# A two-helix minibinder against type II secretion system protein H

The starting design is a 64-residue minibinder whose two helices, rich in lysine, leucine and isoleucine, are joined by a loop. The model cannot place it reliably on its target, type II secretion system protein H from an Acidobacteriota bacterium.

Target sequence: MMFVTAAAGILAAAAVPQLTATIERTRTLSAARYLAGRLAFARTQAVARSANVALMLTPGGDTSTLAVYIDGNGNGVRVREAGDVDQVLSAPVRFDTMFPHVAVSTHDPADPPAAETTTLMSFTPLGTASSGTLYLRGRDGSEYAVRVLGATGRTRVLRYEAITRTWVEVL

Starting binder: FKKIIKKILKIFKSQLKELKELIKNQMNNPEMTRREKREIIKELKKPMKILKILIKILKKLLKE

The predicted pose of the binder on its target:
């Protein structure tokens, strides 16, 4: 009985890091898919409403918020005018609350560090966009990216493969 | 022995709670397609089963 209890305890303790890494990686992937879905929603709304629609991401260490705005006066969605002149299509949500311990960044982690700034990913009535990439990093060190192709407005979720040092599309 | 098992059990219960909340948050997301929701649940199904089994085993060990 004592050896079985000790062996079970040791095996369970060895499982903790692997289960934690799996949970963190899956949360990070889910966050990337959520962002990709919000971008697709913004694009669909831009086409359906024949108006500019933008996703605004305010990245930050402790709090990151995500909101979707529609151009209320035809002048385009602006960072400093969001919520004042433009209509809110999707109320701001706390990304850090939905996906704890998932960091969102606007710069490639392979590049030198840069200050994080509020980012607008805008879609036109034709469904085109400004090209851009959002990078996500989980507490386990897993890395994902959401890339928007400007000409089509299409989004893709990518996973960083550390061994090959390449980004691979996640379907 | 029981003190270590209680600590591990608490960790596994916390991890299970995090998995349940992640699934709930995604199921309540109106912007995700039915296919995307199914894929997330599929990826979390195996870790959730393993956690439930480990929790059950550790609970039995504490009763002895």
């Amino acid at each position: 009985m004592m050896f079985v209890t000790a062996a079970a305890g040791i095996l369970a303790a060895a499982a903790v890091p692997q289960l934690t890494a799996t949970i963190e990686r899956t949360r990070t992937l889910s966050a990337a898919r959520y962002l990709a879905g919000r971008l697709a929603f913004a694009r669909t709304q831009a086409v359906a409403r024949s108006a500019n629609v933008a996703l605004m991401l305010t990245p930050g260490g402790d709090t990151s918020t995500l909101a979707v705005y529609i151009d209320g006066n035809g002048n385009g969605v602006r960072v400093r005018e969001a919520g004042d002149v433009d209509q809110v299509l999707s109320a701001p949500v706390r990304f850090d609350t939905m996906f704890p311990h998932v960091a969102v960044s606007t710069h490639d982690p392979a590049d030198p560090p840069a200050a994080e700034t509020t980012t607008l990913m805008s879609f036109t009535p034709l469904g085109t966009a400004s090209s851009g990439t959002l990078y996500l990093r989980g507490r386990d060190g897993s890395e994902y990216a959401v890339r928007v192709l400007g000409a089509t407005g299409r989004t893709r979720v990518l996973r960083y493969e550390a061994i090959t040092r390449t980004w691979v599309e996640v379907l | 022995f029981k003190k270590i098992i209680k600590k591990i059990l608490k960790i596994f219960k916390s991890q299970l709670k995090e998995l349940k909340e992640l699934i709930k948050n995604q199921m309540n997301n109106p912007e995700m397609t039915r296919r995307e929701k199914r894929e997330i649940i599929k990826e979390l199904k195996k870790p959730m089963k393993i956690l439930k089994i480990l929790i059950k085993i550790l609970k039995k060990l504490l009763k002895e």

All structures and binding changes come from a model's prediction for each variant, and none is measured. Every replacement is in the binder, and each mutant is built on and compared with the baseline, the best design so far.

## Positions along both helices

The first mutant combines E39L, L44K and L61I in the second helix, and it ranks worse. Neither it nor the baseline has a dependable placement, so contacts cannot explain the difference.

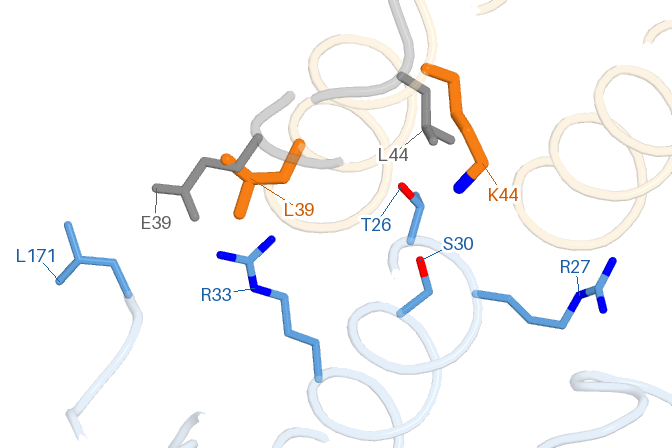
L44K and E39L near target Thr26, Arg27, Ser30, Arg33 and Leu171, with old side chains gray, new ones orange and target residues blue. The close-ups each come from a single predicted structure, whose polar contacts are dashed; some don't hold up in repeat predictions, and the text doesn't count them.

With F1Y, E18R and L44E, predicted binding is reduced. These add a hydroxyl at the N-terminus, reverse a charge and make a hydrophobic position acidic, but the pose remains unresolved.

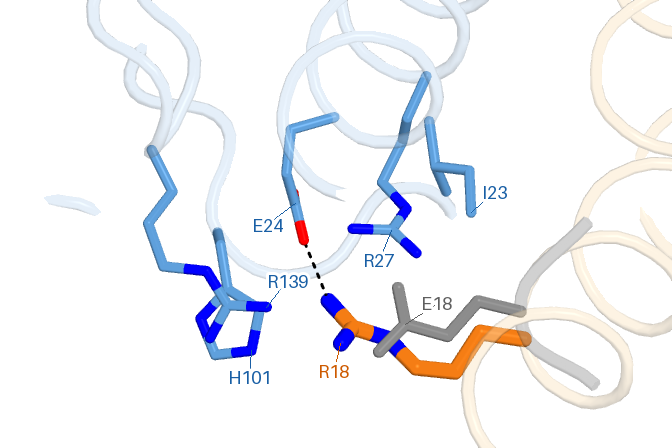
E18R near target Ile23, Glu24 and Arg27.

The pair E18L and E39L is disfavored by the calculation. Exchanging an acid for leucine on each helix adds hydrophobic surface without defining a binding mode.

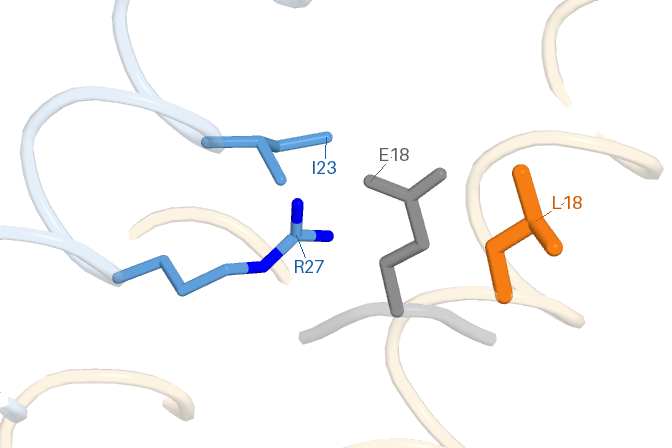
E18L near target Ile23 and Arg27.

E36A with I40M improves predicted binding, and this mutant becomes the baseline. A pose now emerges, with binder Ala36 resting against target Arg33 and Met40 grazing target Ser30 and Arg33. A small side chain beside a flexible one may let the second helix settle, although their contributions cannot be separated.

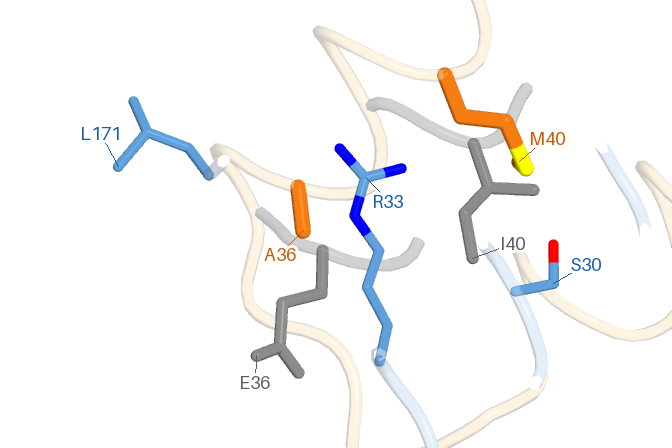
E36A and I40M near target Ser30, Arg33 and Leu171.

## Contacts along the target helix

The mutant carrying E18N and Q26N is a poorer predicted binder. In the baseline, binder Glu18 lightly contacts target Ile23 and Arg27, and Gln26 lies against target Ser30. Both side chains are shortened, an acid near the arginine is lost, and the placement becomes uncertain.

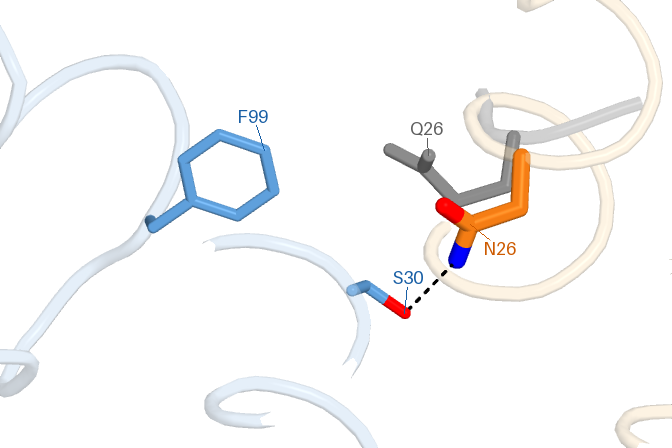
Q26N near target Ser30 and Phe99.

Predicted affinity is lower with L22V and M40L, and the pose is no longer reliable. Binder Leu22 packs against target Thr26 and Arg27, which the shorter valine may struggle to reach. Leucine at position 40 also brings a branch where methionine skims target Ser30 and Arg33.

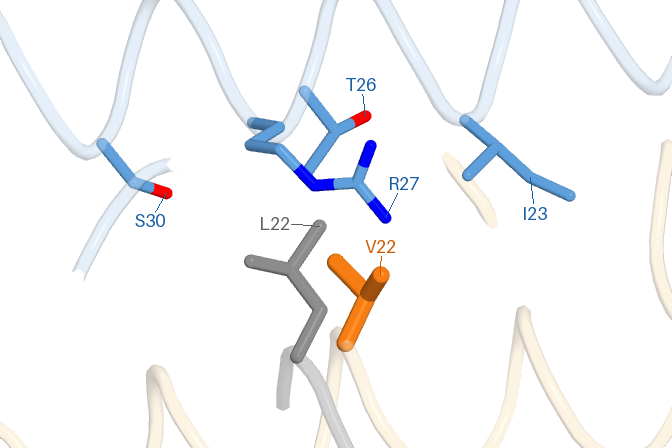
L22V near target Ile23, Thr26, Arg27 and Ser30.

E18K together with M40Q ranks worse, again without a dependable pose. Lysine puts a positive charge where glutamate approaches target Arg27, and glutamine makes the position near target Ser30 and Arg33 more polar. Charge repulsion is plausible, but neither replacement is isolated.

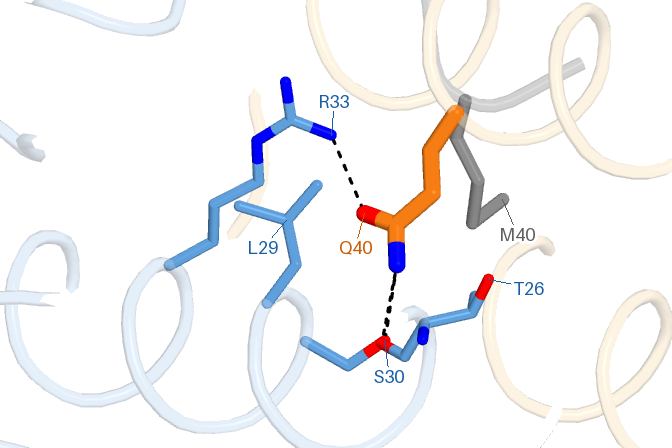
M40Q near target Thr26, Leu29, Ser30 and Arg33.

The calculation disfavors L51Y with E64I. Binder Leu51 and Glu64 have only marginal contacts, with target Leu19 and Met1 respectively, yet replacing them leaves the placement uncertain. The bulk of tyrosine may be a poor fit, though the contacts do not establish this.

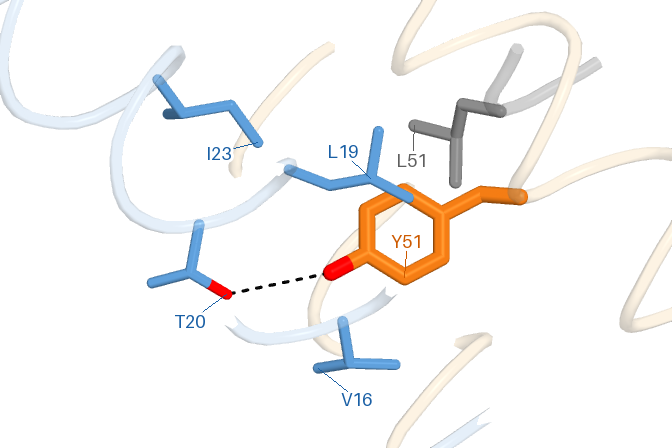
L51Y near target Val16, Leu19, Thr20 and Ile23.

## The first helix

F12H alone gives a better predicted binder and is carried forward. The original phenylalanine packs against target Ala12, Val16 and Leu19, whereas histidine packs against Ala15 and Val16 and hydrogen-bonds to the backbone of Ala12. Binder Leu51 and Leu54 also settle against target Leu19 and Ala12, respectively. A ring that offers both packing and a directional bond probably helps fix the binder's position along this nonpolar stretch.

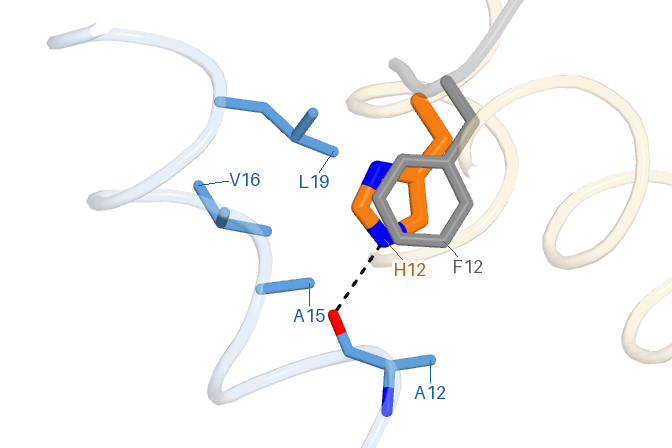
F12H near target Ala12, Ala15, Val16 and Leu19.

Adding F1H and N25I raises predicted affinity, and both join the baseline. Position 1 gives up its packing on target Thr5, while position 25, previously without a stable contact, now meets target Phe99. Binder Ala36 gains target Leu171, and binder Glu31 loses its packing and salt bridge with target Arg38. The new hydrophobic contacts may outweigh these losses, but the gain belongs to the pair.

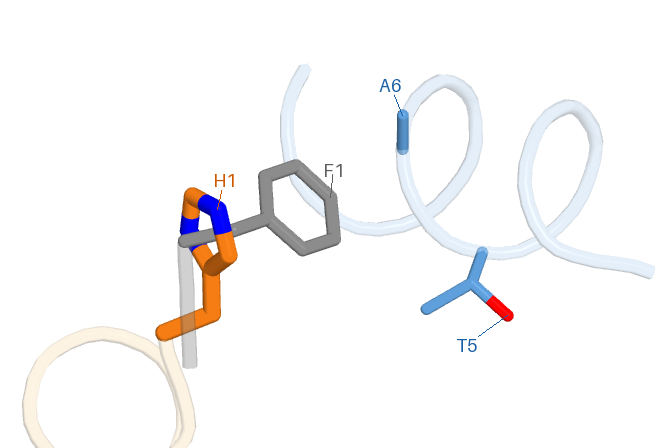
F1H near target Thr5 and Ala6.

The mutant with I4F, S14G and Q26N ranks better and becomes the baseline. Binder Phe4 reaches target Gly9, where isoleucine had no lasting contact; glycine's lack of a side chain plausibly leaves room for the ring. Asn26 retains glutamine's packing on target Ser30 and adds a hydrogen bond to it. Position 14 has no persistent contact in either form, and binder Leu61 leaves target Thr5. Q26N was earlier part of a poorer mutant, so its value may depend on the accompanying residues.

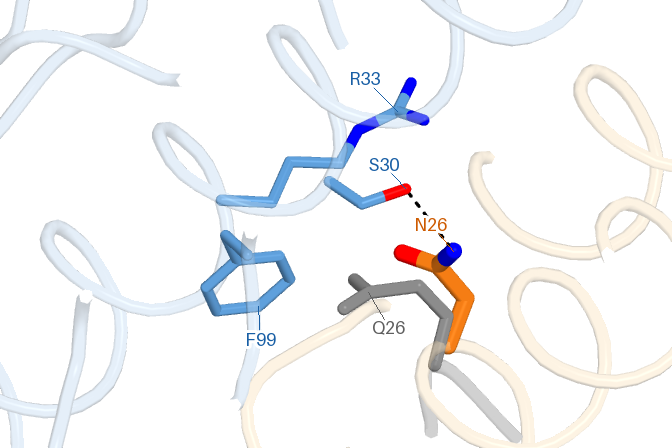
Q26N near target Ser30, Arg33 and Phe99.

## The second helix and the connecting loop

Combining I5L, M32Q and L54Y reduces predicted binding. Binder Tyr54 extends leucine's contact with target Ala12 to Leu11 and Ala15, Leu5 brushes target Gly9 as well as Thr5, and Gln32 stays against target Arg33. The broader contacts do not explain the decline, though a hydroxyl on a nonpolar patch could carry a cost.

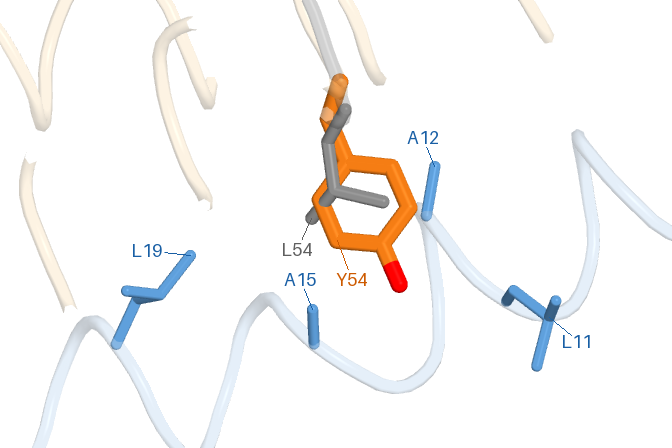
L54Y near target Leu11, Ala12, Ala15 and Leu19.

P47I with E64Q yields a poorer predicted binder. Ile47 packs on target Thr22 as proline does, and Gln64 exchanges a faint contact with target Met1 for a hydrogen bond to Thr5. Elsewhere, new contacts form with target Ala13, Leu29 and Phe41, but binder His12 loses its packing on target Ala12, and binder Ala36 leaves target Leu171. This suggests a less favorable seating.

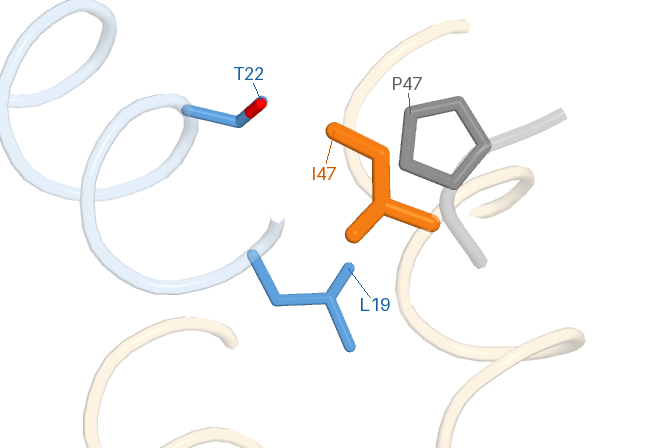
P47I near target Leu19 and Thr22.

Predicted affinity is lower for M32F with E64N. The new ring in the loop adds target Tyr34 to methionine's contact with Arg33, while Asn64 has no stable partner. Binder Asn29 also reaches target Tyr34 and Glu31 regains its salt bridge with target Arg38, but Ala36 again loses target Leu171, which may matter more.

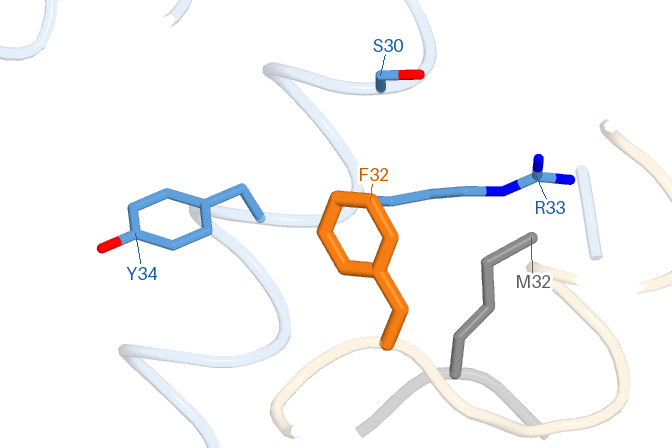
M32F near target Ser30, Arg33 and Tyr34.

L51V with E64Q leaves predicted binding essentially unchanged, so the baseline stays. Valine preserves leucine's packing on target Leu19, and Gln64 grazes target Thr5 instead of Met1. A smaller aliphatic side chain appears adequate at position 51.

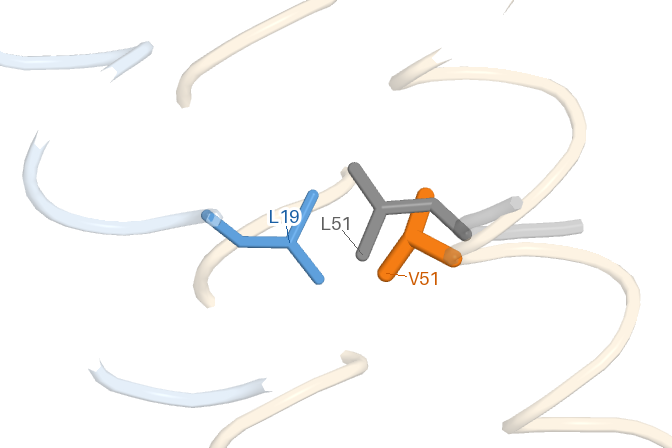
L51V near target Leu19.

The mutant carrying L22N and M32I ranks worse. Asn22 still meets target Thr26 and Arg27, and Ile32 still meets target Arg33. Binder Glu43 gains a salt bridge with target Arg25, while binder Glu18 approaches the like-charged target Glu24. Asparagine may cover the nonpolar parts of threonine and arginine less well than leucine, but its effect is not isolated.

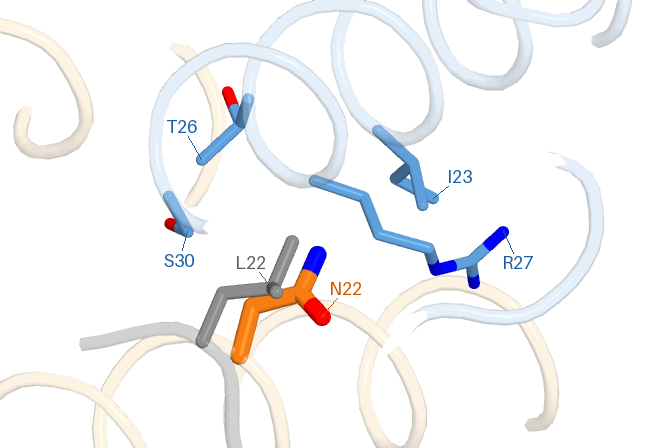
L22N near target Ile23, Thr26, Arg27 and Ser30.

On its own, P47I is disfavored. Contact with target Thr22 persists and binder Met40 gains packing on target Leu29 and Ser30. However, binder His12 again loses its packing on target Ala12, and binder Glu18 nears target Glu24. Proline often bends a helix, so it may supply a shape that suits the wider interface.

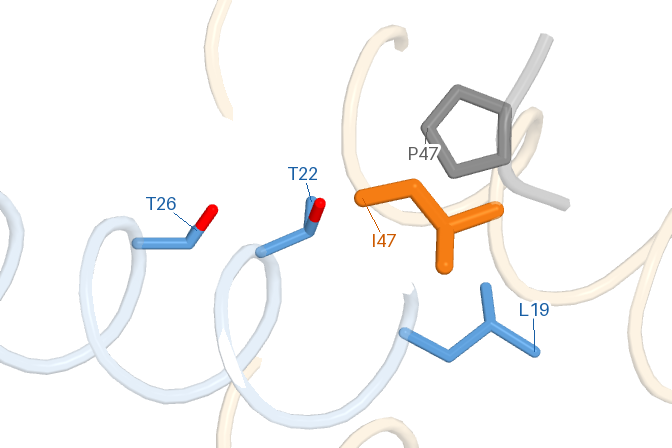
P47I near target Leu19, Thr22 and Thr26.

L54F ranks about level with the baseline and is not retained. Like tyrosine, phenylalanine reaches target Leu11 and Ala15 in addition to Ala12, and binder Leu61 regains target Thr5. The larger footprint brings no clear predicted benefit.

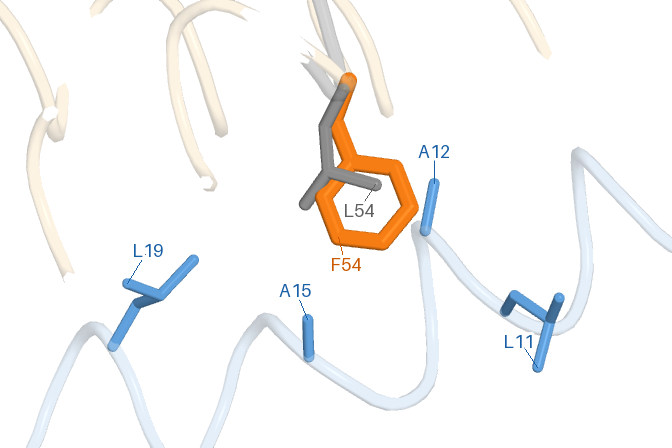
L54F near target Leu11, Ala12, Ala15 and Leu19.

## The resulting interface

The best design carries F1H, I4F, F12H, S14G, N25I, Q26N, E36A and I40M. It ranks far better than the start, and its interface is predicted with confidence.

Final binder: HKKFIKKILKIHKGQLKELKELIKINMNNPEMTRRAKREMIKELKKPMKILKILIKILKKLLKE

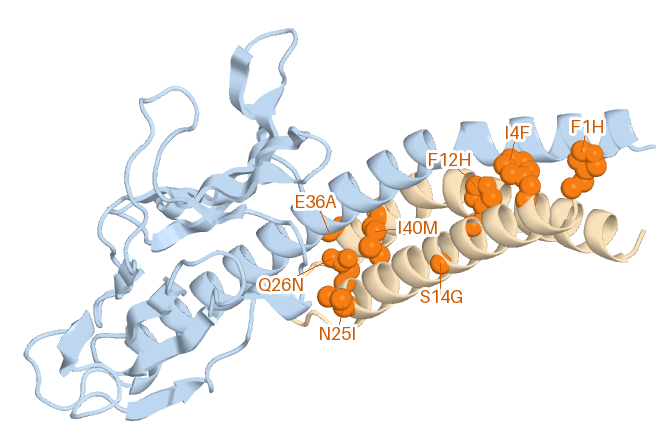
The final complex, with the target pale blue, the binder pale orange and side chains that differ from the start as orange spheres.

The predictions favor two binder helices lying along the target's helical surface from Gly9 to Gly37. The nonpolar stretch from target Gly9 to Leu19 takes hydrophobic side chains, here binder Phe4, Ile8, Ile11, Leu51, Leu54 and Leu58. Within it, histidine is favored over phenylalanine at binder position 12, probably for its bond to the target backbone.

Farther along, the model pairs polar groups, with binder Gln15 bonding to target Thr20 and the Val16 backbone, Glu18 to target Arg27, and Asn26 to target Ser30. Packing comes from binder Leu19 on target Ile23, Leu22 and Leu44 on target Thr26, and Pro47 on target Thr22. Near the binder's loop, Ile25 meets target Phe99, Met32 meets target Arg33, and Arg35 and the small Ala36 meet target Leu171.

The calculation argues most directly against isoleucine in place of binder Pro47. Every mutant that replaces binder Glu18, Leu22, Met32 or Leu44 also ranks worse, although each carries other changes. Extra bulk at position 54 brings no predicted gain, and new contacts are not favored when they come with the loss of packing at binder His12 or Ala36.